# Minibinder design review: a CMP/dCMP-type deaminase

The target was a CMP/dCMP-type deaminase domain-containing protein, possibly represented here by a single domain. Its site comprised an acidic helix and the loops on either side.

Target sequence: MLDKWDHRFLALAEHISNWSKDPSTQVGAVITHTRSKRVVSMGFNGFPAGVEDTRERLDDRETKYEMVVHAEQNALMFAGDRAEGGTLYVHPLPPCARCAVMIIQAGIQRVVCDQPDFDHQRWGEAAEIADTLFREAGLEVDYRQQGEEPTED

Starting 71-residue minibinder: GLERLKEAVLRVFNAIKQGVKEDGDMRERKRKAIIHLIEGFKRRVRAAKSMEKVIFLLERGIKVLKKLLAR

Folding the sequences together gives this model.
Amino acid sequence: MLDKWDHRFLALAEHISNWSKDPSTQVGAVITHTRSKRVVSMGFNGFPAGVEDTRERLDDRETKYEMVVHAEQNALMFAGDRAEGGTLYVHPLPPCARCAVMIIQAGIQRVVCDQPDFDHQRWGEAAEIADTLFREAGLEVDYRQQGEEPTED
Amino acid sequence: GLERLKEAVLRVFNAIKQGVKEDGDMRERKRKAIIHLIEGFKRRVRAAKSMEKVIFLLERGIKVLKKLLAR
Repeated sequence: MLDKWDHRFLALAEHISNWSKDPSTQVGAVITHTRSKRVVSMGFNGFPAGVEDTRERLDDRETKYEMVVHAEQNALMFAGDRAEGGTLYVHPLPPCARCAVMIIQAGIQRVVCDQPDFDHQRWGEAAEIADTLFREAGLEVDYRQQGEEPTED
Repeated sequence: GLERLKEAVLRVFNAIKQGVKEDGDMRERKRKAIIHLIEGFKRRVRAAKSMEKVIFLLERGIKVLKKLLAR
């Protein structure tokens, strides 16, 4: 169940996603300490620091996929060992299977994102695998349903 | 028709679920995760409005389960 802080951190992840230069897919991520709600790190998808994110590279899908660092990956790397036991918020896409294994290995205990479209022709399989791996590893996974509103505490 | 196809596909997922429930070597957290996945597919099969969608769900479900249940 999402509480008001979960909605706030999803809104923060949404704001951070707007900093991405990716022309088609902008994703933001926030890692918090689970109990205290302190922000540990944040990230958005983009090329690594020092690698030029020219329009031509960003517009060529194959090149972009080779060079892009995912929002979750950036947030995890910035957090370092402070990610342990944390909650990861990501918006607007759920983690793919590759990010899921990194999230698990970093010691994140809870993942919060919008409900994945598991039936999506292109991305649904990866989302399904990620969800199942999180559950197998014992992470809590909470999805915001479409139209869900924060409740008063 | 559509309802007969749904019934057939649901029987396939239920058979897989039963095999998972009876697997004495599977770790409990994995068993629960796989059953959750199967129940998600069953819900989407029941809600499907076309035979094409039901076939898609069967094919996707088998593909994902094969990866996750690989020995």

Structures and outcomes alike were computed, so everything said here about binding is a prediction and none of it a measurement. A script chose the swaps, all in the binder. Each mutant was built on and compared with the parent, the best design up to that point.

## 1. p.Arg4Gln

Binder Arg4, in helix 1, had no steady contact with the target. Predicted binding was essentially unchanged by the swap, and the parent stayed. Gln4 made no lasting contact either.

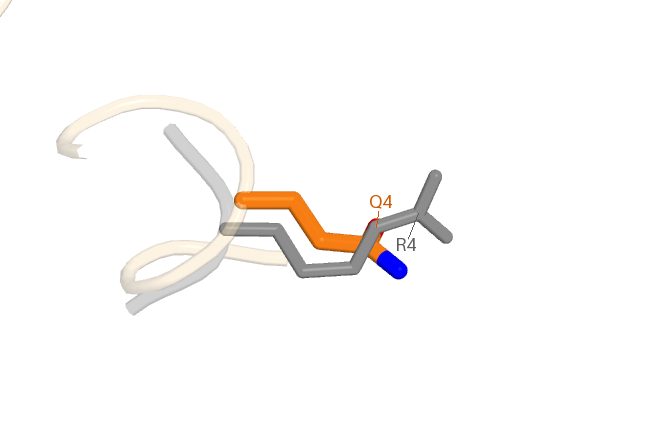
The p.Arg4Gln swap, old side chain gray and new orange, with no target residue (blue in these close-ups) near enough to draw. The close-ups each come from a single predicted structure, whose polar contacts are dashed; the text counts only contacts that most of the models share.

## 2. p.Gly40Arg

Binder Gly40, in helix 2, had no side chain and no stable contact. Predicted binding became stronger, and this mutant became the parent.

Arg40 lay against target Phe118 and formed salt bridges with Glu128 and Asp131. Reaching two carboxylates probably outweighed the nearby positive charge of target Arg135. Binder Arg44 also gained a hydrogen bond to the target's Phe118 backbone, and binder Val64 settled against target Glu128.

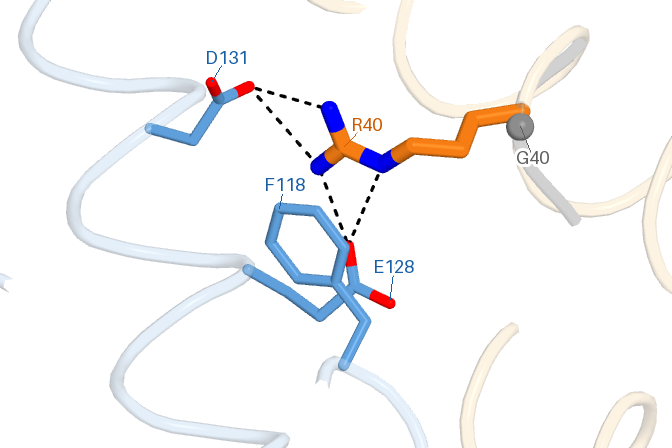
The p.Gly40Arg swap with target Phe118, Glu128 and Asp131.

## 3. p.Lys53Asp/p.Lys63Met

These helix 3 lysines lay against target Asp119 and Glu125 respectively, each forming a salt bridge. The mutant's predicted binding was far weaker, and it was dropped.

Asp53 lost hold of the target, while Met63 still touched Glu125 but could not pair with its charge. Two lost bridges and a new acid near an acidic surface were plausible causes, though their shares could not be separated.

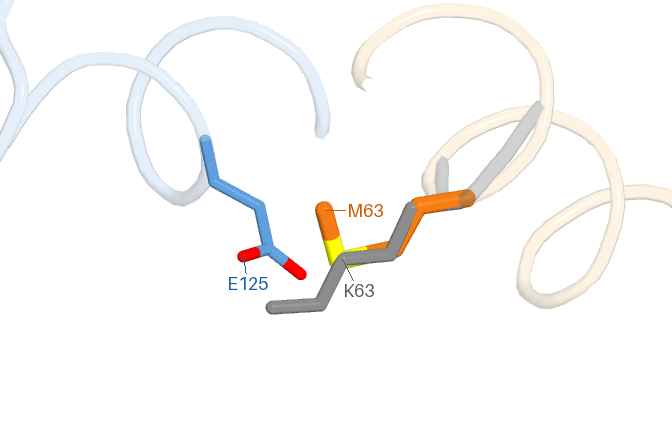
The p.Lys63Met swap with target Glu125.

## 4. p.Phe41Asn

The ring of binder Phe41, in helix 2, rested on target Glu128. This swap left predicted binding much weaker and was discarded. Asn41 only grazed Glu128, suggesting that a small polar group could not replace the ring's broad nonpolar surface.

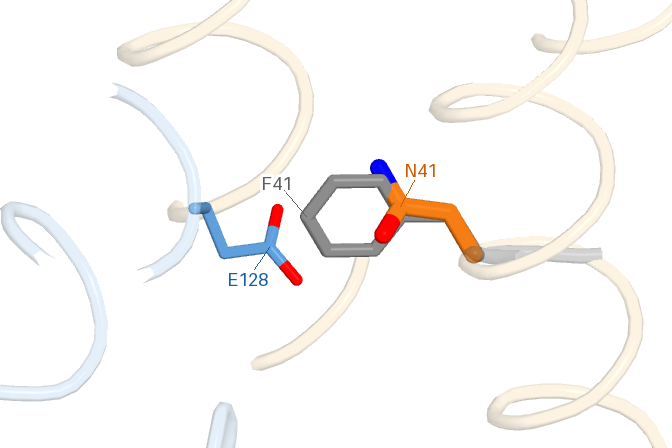
The p.Phe41Asn swap with target Glu128.

## 5. p.Phe56Gln

Binder Phe56, in helix 3, leaned on target Asp119. Predicted binding weakened, so the parent stood. Gln56 held no steady contact, and the ring had probably supplied useful packing against this loop.

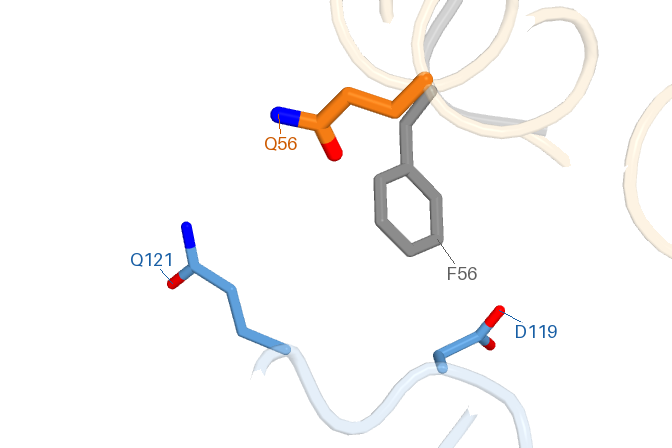
The p.Phe56Gln swap with target Asp119 and Gln121.

## 6. p.Leu37Phe/p.Arg44Gln

In helix 2, binder Leu37 touched target Glu128. Binder Arg44 formed salt bridges with target Asp119 and Glu128 and hydrogen-bonded to the Phe118 backbone. Far weaker predicted binding ruled the pair out.

The mutant could not be placed reliably on the target. Glutamine's lack of charge or crowding by phenylalanine could have been responsible.

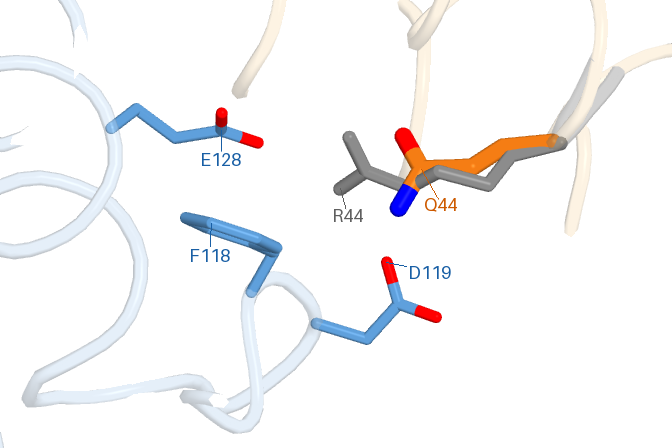
The p.Arg44Gln swap, overlaid on the parent's pose, with target Phe118, Asp119 and Glu128.

## 7. p.Arg60Tyr/p.Lys67Trp

In helix 3, binder Arg60 hydrogen-bonded to the backbone of target Phe118 and His120 and lay over Gly124 and Glu125. Binder Lys67 formed a salt bridge with target Glu125. Predicted binding fell sharply, and neither swap was kept.

No trustworthy binding geometry emerged. Bulky, neutral rings were probably poor substitutes for flexible cations here, but neither was tested alone.

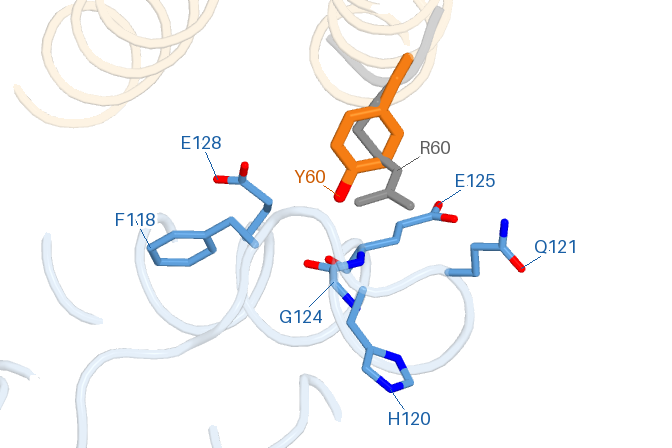
The p.Arg60Tyr swap with target residues including Phe118, His120, Gly124 and Glu125.

## 8. p.Arg40Tyr

Binder Arg40 touched target Phe118 and bridged Glu128 and Asp131. With tyrosine, predicted binding was much weaker, and arginine stayed.

The mutant's position on the target was uncertain. Since glycine had allowed a defined complex, lost charge seemed an incomplete explanation, and the rigid ring may also have fitted badly.

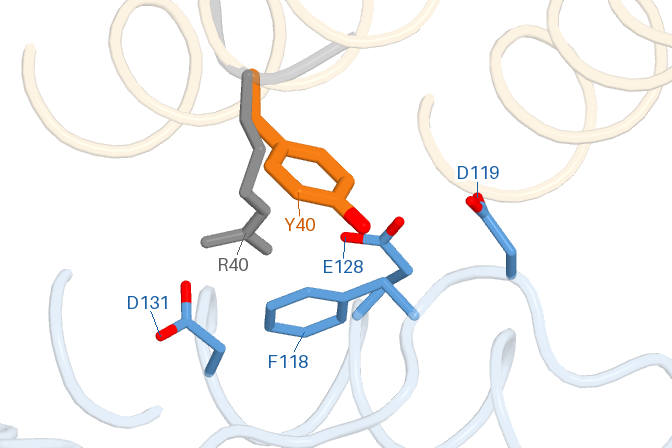
The p.Arg40Tyr swap, overlaid on the parent's pose, with target Phe118, Asp119, Glu128 and Asp131.

## 9. p.Ala47Glu

Binder Ala47, in helix 2, made no persistent target contact. Predicted binding held about level, leaving the parent in place. Glu47 also stayed clear of the target, and a new hydrogen bond from binder His36 to target Arg135 brought no evident benefit.

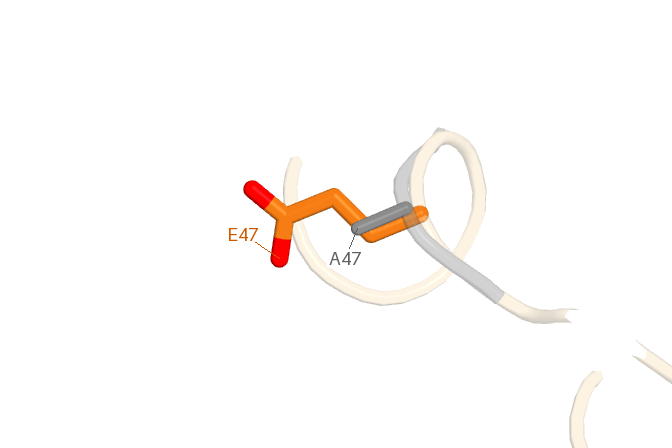
The p.Ala47Glu swap, with no target residue near enough to draw.

## 10. p.Val9Ile/p.Lys63Arg

Binder Val9, in helix 1, had no steady contact, whereas Lys63 packed and paired with target Glu125. The swaps made little difference to predicted binding and were not adopted.

Ile9 remained off the interface, Arg63 preserved the packing and salt bridge, and binder Val64 picked up contact with target Glu125. Either cation apparently served at position 63.

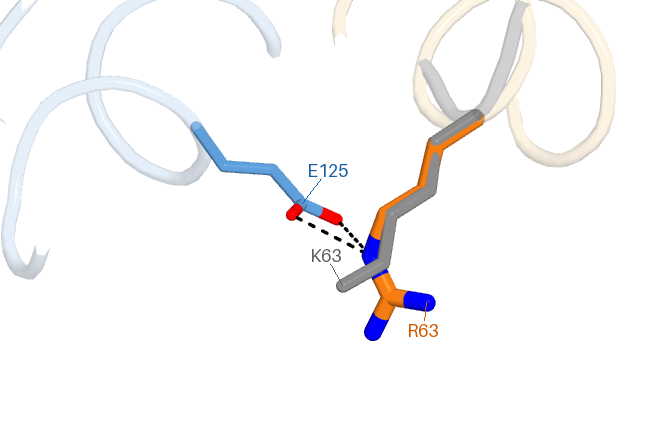
The p.Lys63Arg swap with target Glu125.

## 11. p.Arg44Gln/p.Leu57Gln

Binder Arg44 linked target Phe118, Asp119 and Glu128, while Leu57, in helix 3, just brushed Asp119. Predicted binding was far weaker, and the parent was retained.

Again the complex had no dependable arrangement. Sharing p.Arg44Gln with mutant 6 cast suspicion on the lost salt bridges, although a polar residue at 57 might also have unsettled the binder's fold.

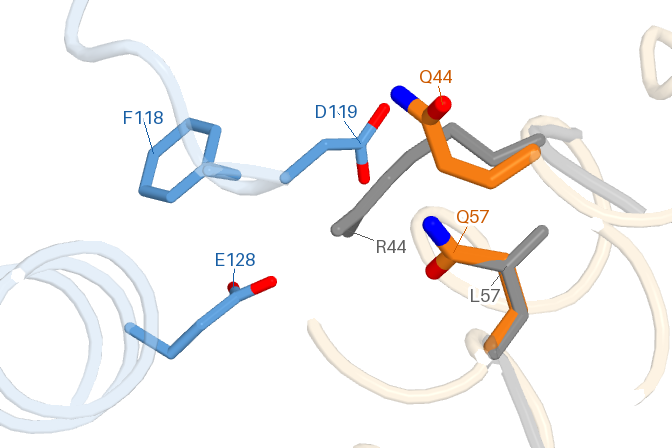
The p.Arg44Gln/p.Leu57Gln swaps, overlaid on the parent's pose, with target Phe118, Asp119 and Glu128.

## 12. p.Ala47Glu/p.Glu59Lys

Neither binder Ala47, in helix 2, nor Glu59, in helix 3, touched the target consistently. Stronger predicted binding made this mutant the new parent, with both swaps carried forward.

The new side chains made no steady contact either, though binder Arg44 now also lay against target Phe118. Because p.Ala47Glu alone had been neutral, the gain pointed to p.Glu59Lys or the combination. Direct contacts explained little, but more positive charge on helix 3 may have suited the acidic site.

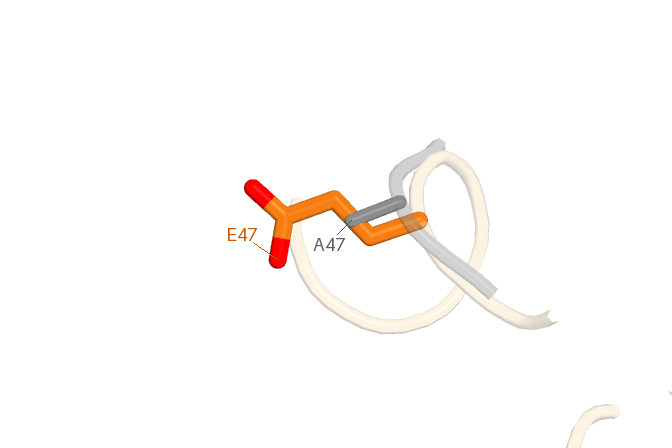
The p.Ala47Glu swap, with no target residue close enough to appear.

## 13. p.Lys63Tyr/p.Leu68Val

In helix 3, binder Lys63 formed a salt bridge with target Glu125, and Leu68 rested on target Thr132. Binding was predicted to be weaker, and the mutant was set aside.

Tyr63 touched and hydrogen-bonded to Glu125, while Val68 still reached Thr132. The lost charge pair was a likely cost, though the shorter valine could have contributed.

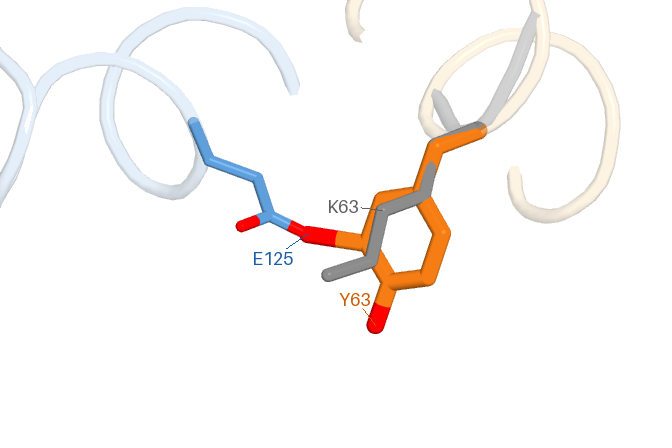
The p.Lys63Tyr swap with target Glu125.

## 14. p.Val64Lys

Binder Val64, in helix 3, sat against target Glu128. Lysine made predicted binding much weaker and was rejected. No convincing placement was found despite the acids nearby, perhaps because this snug spot lacked room for a long, charged side chain.

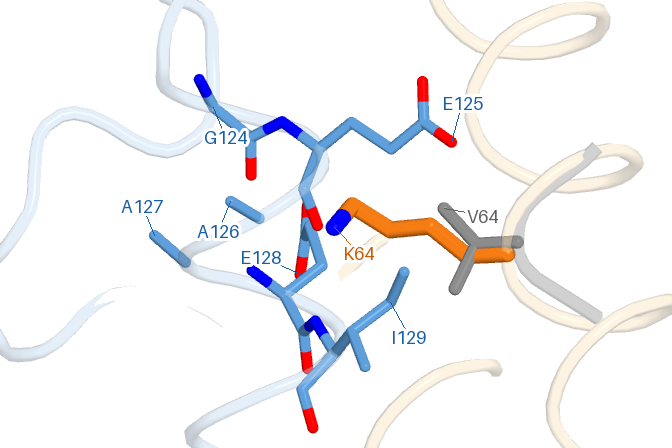
The p.Val64Lys swap, overlaid on the parent's pose, with target residues Gly124 through Ile129.

## 15. p.Leu37Gln/p.Leu57Lys

Binder Leu37 lay against target Glu128, and Leu57 had only glancing contact with target Asp119. The result was far weaker predicted binding, so the parent remained.

Gln37 still touched Glu128 and hydrogen-bonded to it and to target Thr132. Lys57 formed a salt bridge with Asp119, but binder Lys53 lost its own bridge and packing there. Binder Arg29 and Arg40 gained contacts with the target's Ala137 backbone and Asp131, respectively. These additions apparently failed to repay the loss of two leucines, which may have supported the helical bundle.

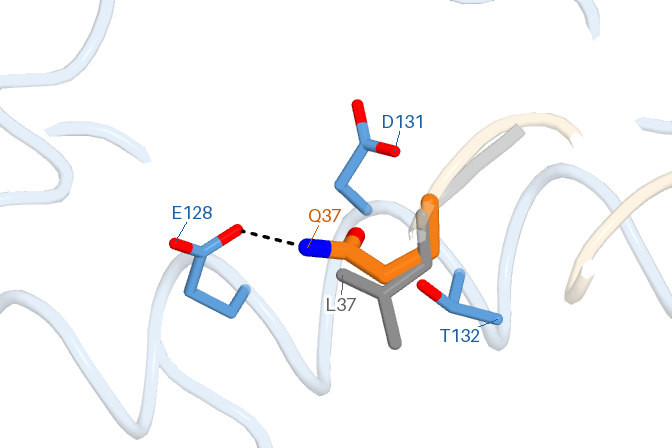
The p.Leu37Gln swap with target Glu128, Asp131 and Thr132.

## 16. p.Leu37Gln/p.Arg40Ser

Binder Leu37 touched target Glu128, and Arg40 engaged target Phe118, Glu128 and Asp131. Predicted binding weakened greatly, and the swaps were not retained.

Gln37 hydrogen-bonded to target Glu128 and Thr132 without leucine's packing, and Ser40 made no stable contact. Binder Arg44 lost its hydrogen bond to target Phe118, while binder Lys67 and Leu68 gained contact with target Ile129. Losing Arg40's bridges probably hurt, though Gln37 may have added to the cost.

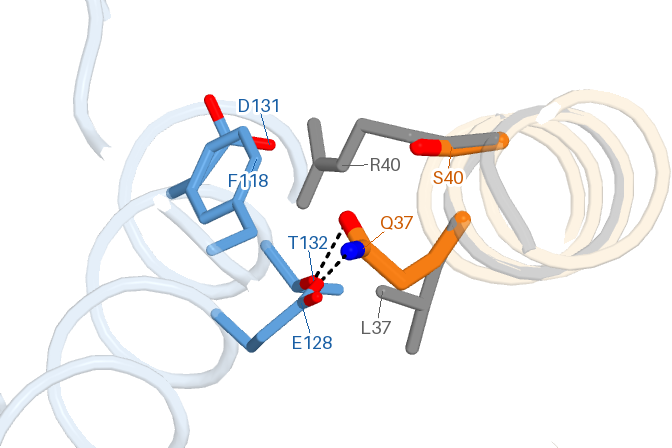
The p.Leu37Gln/p.Arg40Ser swaps with target Phe118, Glu128, Asp131 and Thr132.

## The final design and what the target favored

Mutant 12 was the best overall, carrying p.Gly40Arg/p.Ala47Glu/p.Glu59Lys. Its interface was modelled with confidence, and its predicted binding was far stronger than that of the starting design.

Final sequence: GLERLKEAVLRVFNAIKQGVKEDGDMRERKRKAIIHLIERFKRRVREAKSMEKVIFLLKRGIKVLKKLLAR

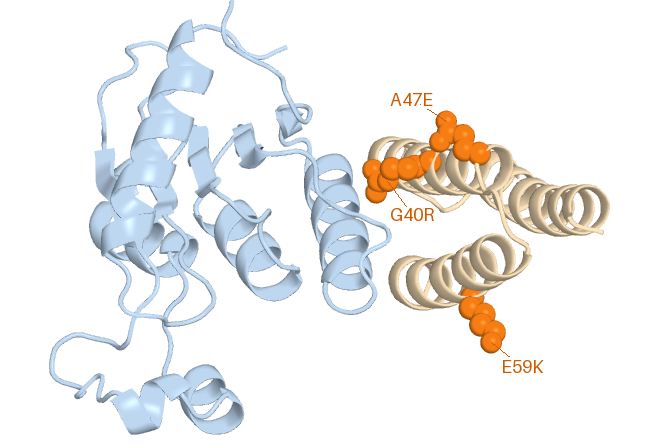
The final complex, target pale blue and binder pale orange, with side chains that differ from the start as orange spheres.

The predictions favored long, positive side chains on binder helices 2 and 3, facing the target's acids. Arg40, reaching target Glu128 and Asp131, had the clearest support. Paired swaps suggested keeping Arg44 for target Asp119 and Glu128, Lys53 for Asp119, Arg60 for the loop backbone, and lysine or arginine at 63 plus Lys67 for Glu125. Binder Arg29, Lys30, Ala33 and His36 covered target Arg135 to Gly138 but went untested.

Between the charges, the predictions favored nonpolar packing: binder Phe41, Val64 and probably Leu37 against target Glu128, Phe56 against Asp119, and perhaps Leu68 against Thr132. They argued against replacing these with polar residues, even for extra hydrogen bonds, and against trading interface cations for aromatic, neutral or acidic side chains. Added positive charge appeared to help only where it fitted without displacing that packing.